# Substitutions in a minibinder against the toxin RelE

The target was the addiction module toxin RelE from Planctomycetia.

Target sequence: MELDEFQDEWKELGLDIENDLWALQLMIMSGPKDSPVIPGTGGLRKIRFAPGRWKKGKSGAARICYVYFEEHWMVLLVTVYGKNEKDNLTEDEKAGIKQYIHMIEKFLSERDFR

Starting binder: QRRRKRRAFRFFILAFLALIVNPDPKGLEIGLELVDQLVKEYAEENGVSQEEYDELRSSSRRFIRRQYRRFRRQ

Co-folded model of the target and the binder:
């Protein structure tokens, strides 16, 4: 129900769960560290994504925020939004994301050796 | 129908663990364990019912398995 909000937003932006998500995966994997980390987030990166069928170019692209856990070869998608919905993350959002990223790093570290 | 689109930082953070790029066979296992932990913490923080918890957990795990298999075929 509430987990579906990412999928609902993805679909509301006009993106397909199967094919467009796959295209996003390929784009991120071609350079998962190419996007800079958003300051204050502890590792969150932002990428602009638009499938080829969107002929308006990337100015209308969806923004996807993700984290790349390099030591675990894992990408976590955190949120998605359109350009007209949100300009930047608030400071409260950045702090909350930083806490979640630190928790996930700890969880992954414990699983690798424990 | 509300302000959900401007909010919902908590509603989006747990959305996907789909992009497991680990070629090691344990990558799937680790990804599934992370999903279990994130769903558990979400459920505790938001007080979801057992039925909602079970559905959230199983749908998230199914999604991760599907994405991992698709990645491995590449």

All structures and binding outcomes described here were computed rather than measured.

1. The mutant A18L/P23N/L34H ranked worse than the starting design, which remained the current lead. Neither could be placed reliably on the target, so contacts offered no explanation.

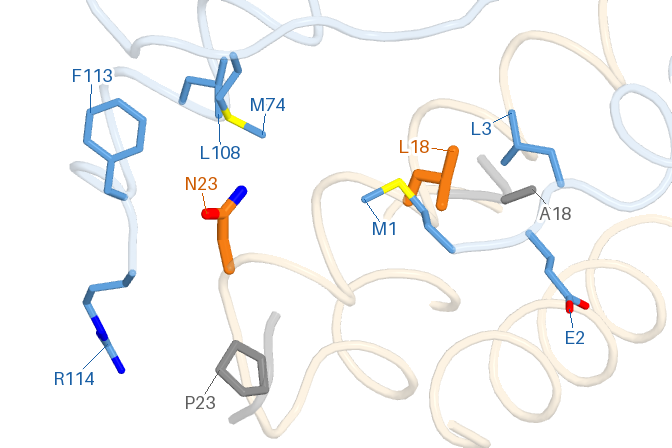
A18L and P23N near target M1, L3, M74 and F113, with the old binder superimposed on the new pose, old side chains gray, new ones orange and target residues blue. Throughout, dashed lines are the polar contacts of just the one model drawn; the description keeps to bonds found in a majority of the models.

2. With F12V/L17I/F63I, predicted affinity increased greatly, and this mutant became the current lead. A defined complex emerged. Binder I17, in the strand, lay against target F6, L21 and L77 and formed a backbone hydrogen bond with L77. Binder I63, in the second helix, met target Q7 and I17, while loop residue V12 made no lasting contact. Both isoleucines plausibly suited these largely nonpolar surroundings, but no single substitution could be credited.

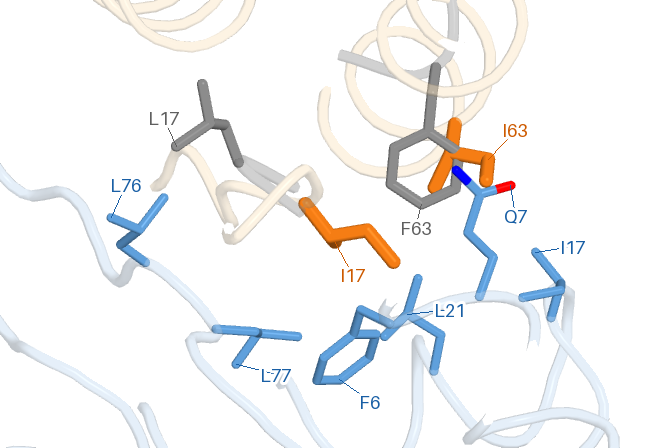
L17I and F63I with target F6, Q7, I17, L21 and L77.

3. R10G was predicted to be helpful and was carried forward. In this binder loop, arginine had only grazed target E9, T79 and E85, and glycine only grazed D92 and E93. Its neighbors gained more: binder F9 reached target M103, and F11 reached I97. Glycine's flexibility may have let these aromatic side chains settle against the target helix.

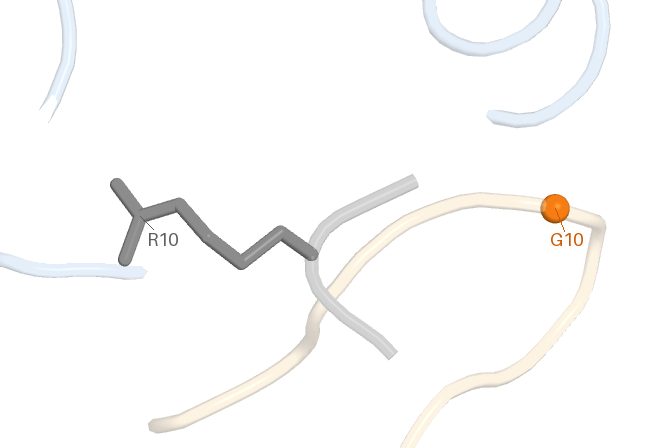
R10G, with the old binder superimposed on the new pose and no target residue near enough to show.

4. The calculation strongly disfavored L34F/L38M/F71L, and the current lead stood. In the first helix, F34 kept leucine's contacts with target M74, I104 and F107 and added L76. However, M38 merely brushed target Y100, where leucine had rested on L76, Y100 and I104. In the second helix, L71 retained target W22 and added M29. The binder also shifted, so the lost fit at position 38 was only one possible cause.

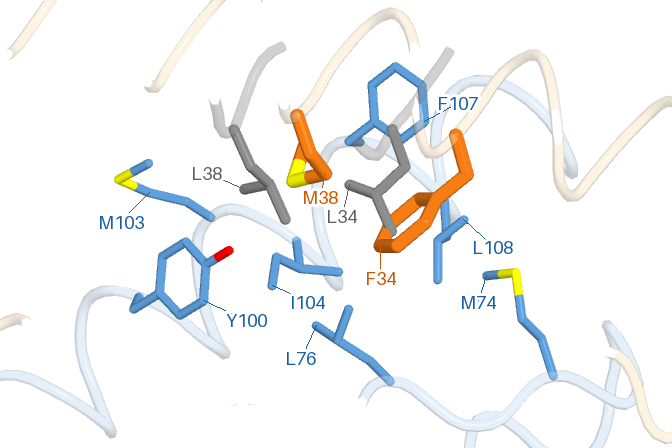
L34F and L38M with target M74, L76, Y100, I104 and F107.

5. D24S ranked much worse and was discarded. This loop aspartate had made only a glancing contact with target F113, and serine held none. Farther away, binder F9 lost target M103 and F11 lost Y100. The local contacts did not explain so large an effect, though aspartate may have helped shape the turn into the first helix.

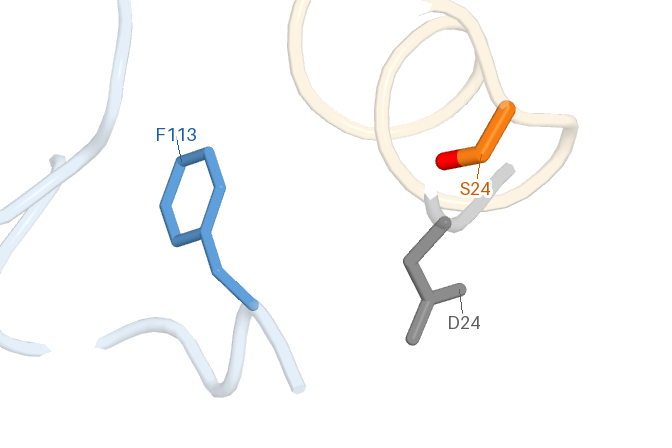
D24S with target F113.

6. The predicted effect of L14G/Q37F/Q67L was positive, making this mutant the current lead. In the loop, G14 kept a backbone hydrogen bond with target F6 but gave up the one with V78, along with leucine's contacts with E5 and T79. In the helices, F37 added target M103 to glutamine's contact with F107, and L67 added W22 to L21. Replacing polar side chains beside hydrophobic surfaces may have outweighed the loop's losses, although the substitutions were not tested separately.

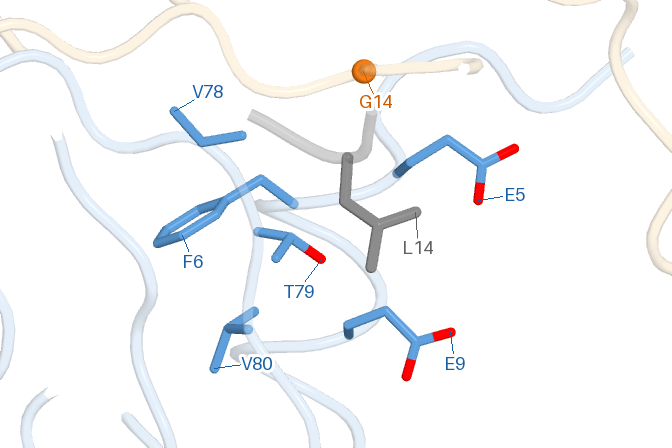
L14G with target E5, F6, V78 and T79.

7. F11L/R66S/R70L was predicted to be very harmful and was rejected. No reliable complex remained. In the current lead, loop residue F11 had lain along target E93, G96 and I97. In the second helix, R66 had formed a salt bridge with target E18, while R70 hydrogen-bonded to N19 and leaned on W22. The replacements lacked the aromatic ring and the charges, and any of these losses could have mattered.

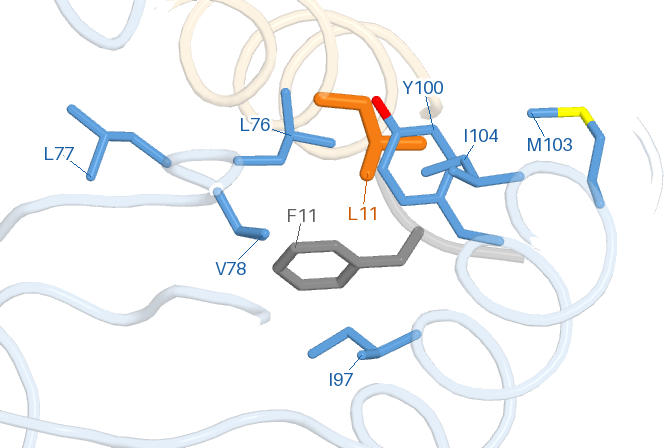
F11L near target V78, I97 and Y100, with the mutant superimposed on the earlier design's pose.

8. F71L alone was predicted to be harmless but brought no gain, so F71 stayed. Like phenylalanine, leucine rested on target W22, and it also reached M29. This helix position apparently accepted either hydrophobic side chain, which pointed to L34F, L38M or their combination as the problem in mutant 4.

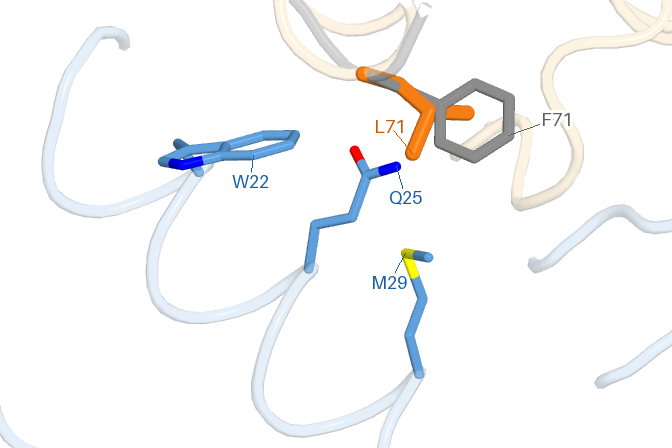
F71L with target W22, Q25 and M29.

9. Predicted affinity decreased with R2L, which was not kept. Neither side chain at the binder's N-terminus had a persistent partner on the target, so direct contacts did not account for the result.

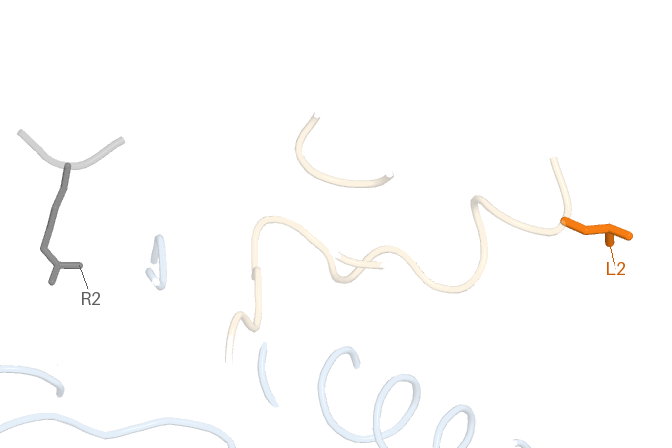
R2L, with the old binder superimposed on the new pose and no target residue within drawing range.

10. A15R/L34V/L38Y ranked far below the current lead and was set aside. In the loop, R15 traded alanine's contact with target V78 for a salt bridge with D4, and neighboring G14 lost its backbone bond to target F6. V34 kept target M74 and F107 but exchanged I104 for L108, while Y38 disengaged from the target. The new ion pair apparently could not offset the disturbed backbone pairing and hydrophobic packing.

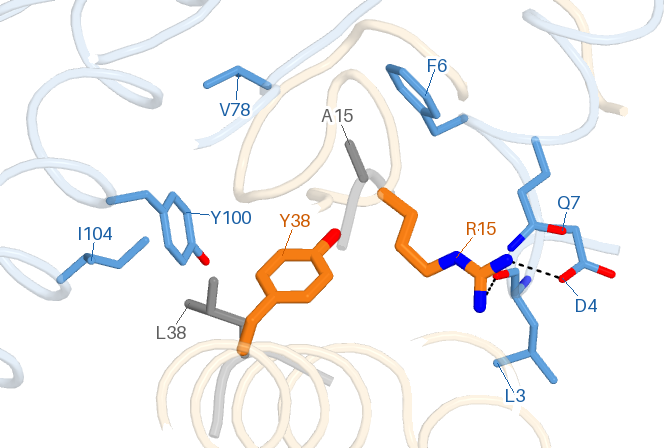
A15R and L38Y with target D4, F6, V78, Y100 and I104.

11. For L38A, the predicted effect was strongly negative, and leucine was retained. Alanine lost target L76 and I104 and scarcely reached Y100, while binder G14 lost its bond to target F6. This mutant isolated position 38 as important. Since the longer methionine and bulkier tyrosine had also lost contact, the site probably required leucine's shape as well as its hydrophobicity.

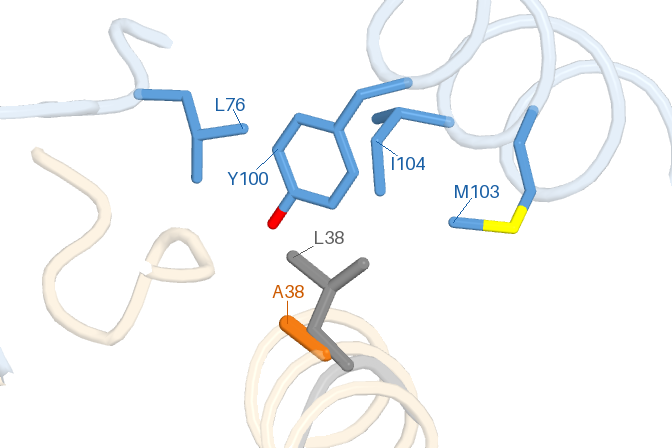
L38A with target L76, Y100 and I104.

12. L19F/V21D/R70T was heavily disfavored by the calculation and went no further. Strand residue L19 had lain against target Q25, V75 and L77, and V21, just beyond the strand, against M29 and W73. F19 and D21 made only faint contacts, and the backbone bonds to target V75, W73 and L77 disappeared. T70 kept target W22 but lost the hydrogen bond to N19. A bulky ring and a charge on this nonpolar surface may have pried the paired strands apart.

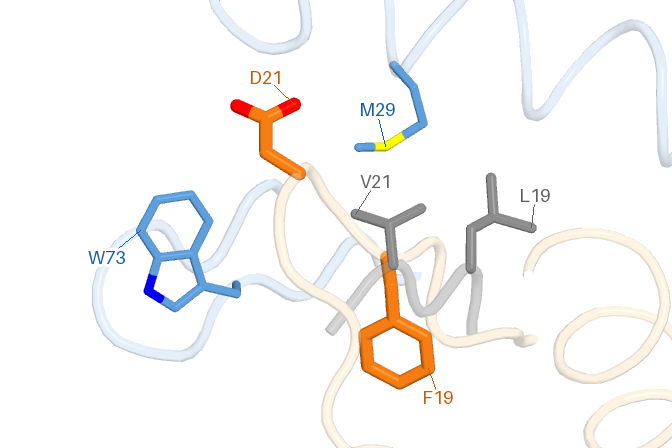
L19F and V21D with target M29 and W73, the old binder superimposed on the new pose.

13. Predicted affinity fell sharply with E33M/Y42L/V48A, leaving the current lead in place. In the first helix, M33 still touched target F107 and R111 but could not form glutamate's salt bridge with R111. L42 preserved tyrosine's contact with target L3, which loop residue A48 now also reached. The missing salt bridge was a plausible cause, though it was not isolated.

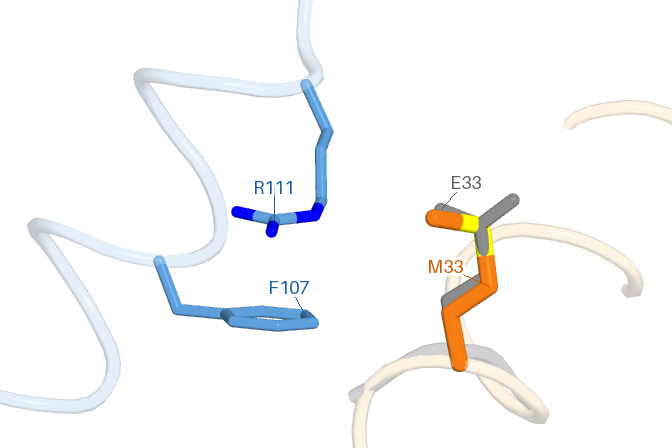
E33M with target F107 and R111.

14. R3E ranked worse and was dropped. Neither arginine nor glutamate engaged the target consistently. As with R2L, the binder's N-terminus became less positive, which might have weakened long-range attraction to acidic target residues, but the contacts did not establish this.

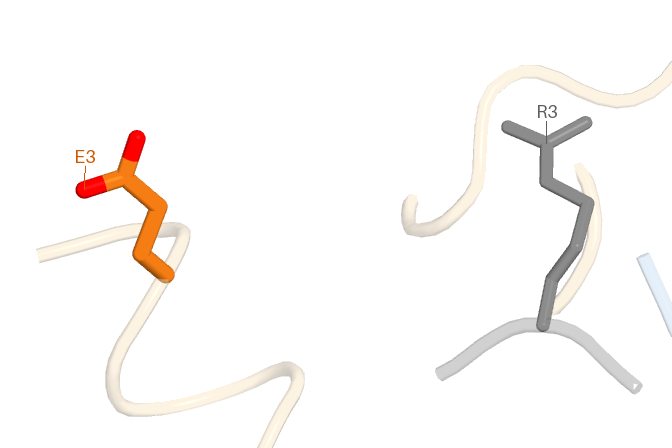
R3E, with the old binder superimposed on the new pose and no target residue close enough to appear.

15. L19E/E52A/I63W was predicted to be severely harmful and was not adopted. The mutant could not be positioned with any certainty. E19 introduced a charge where leucine had met target V75 and L77, and W63 put a large ring where isoleucine had met target I17. Either could have disrupted the fit. E52, in the second helix, had had no regular target partner.

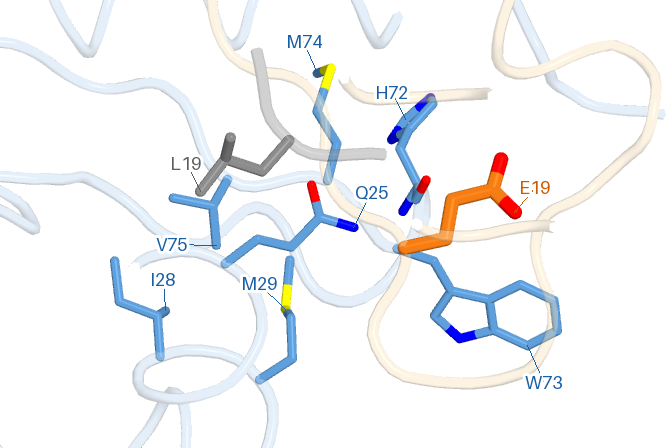
L19E near target Q25, M29, W73 and V75, with the mutant superimposed on the earlier design's pose.

16. A15V caused a large decrease in predicted affinity, so alanine stayed. Valine touched target E5 instead of V78, and binder G14 again lost its backbone bond to target F6. The same losses had accompanied A15R, suggesting that this loop had room only for a small side chain at position 15.

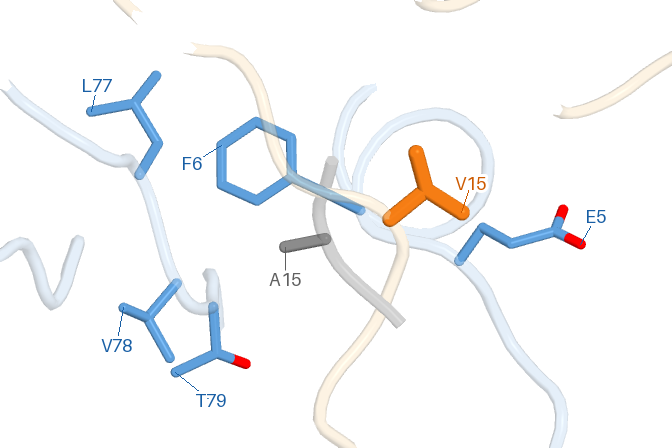
A15V with target E5, F6 and V78.

The best design overall was mutant 6, which ranked far better than the start and had a confidently predicted interface. It carried R10G, F12V, L14G, L17I, Q37F, F63I and Q67L.

Final binder: QRRRKRRAFGFVIGAFIALIVNPDPKGLEIGLELVDFLVKEYAEENGVSQEEYDELRSSSRRIIRRLYRRFRRQ

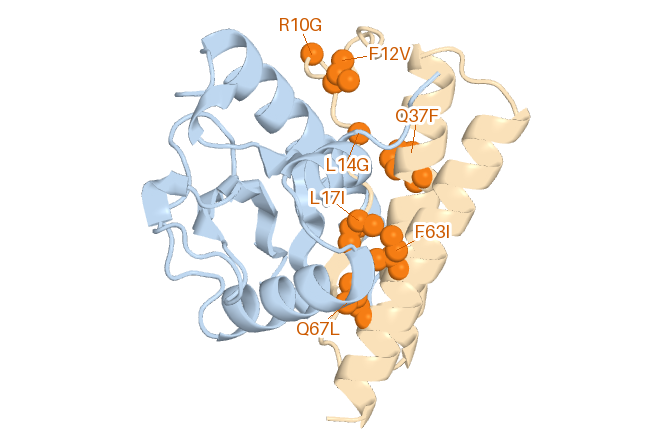
The final complex, with the target pale blue, the binder pale orange and side chains that differ from the start as orange spheres.

Against this target, the predictions favored a binder strand paired with the target's own, with aliphatic I17, L19 and V21 bonded through their backbones to target L77, V75 and W73. In the preceding loop they favored glycine at position 10 and a small alanine at 15, with aromatic F9 and F11 against the target helix bearing I97 and M103.

The preferred first helix laid L34, F37 and especially L38 on the hydrophobic patch of target M74, L76, Y100, M103, I104 and F107, with acidic E33 beside target R111. The second offered hydrophobic I63, L67 and either phenylalanine or leucine at 71 to target I17, L21 and W22, while R66 and R70 met target E18 and N19. Most of these preferences rested on contacts and combined substitutions.

Single substitutions argued against shrinking binder L38, enlarging A15, or replacing D24, R2 or R3, even though the last three had little or no contact with the target. Combined mutants also cautioned against charge or extra bulk at 19, 21 and 63, and against giving up the salt bridges.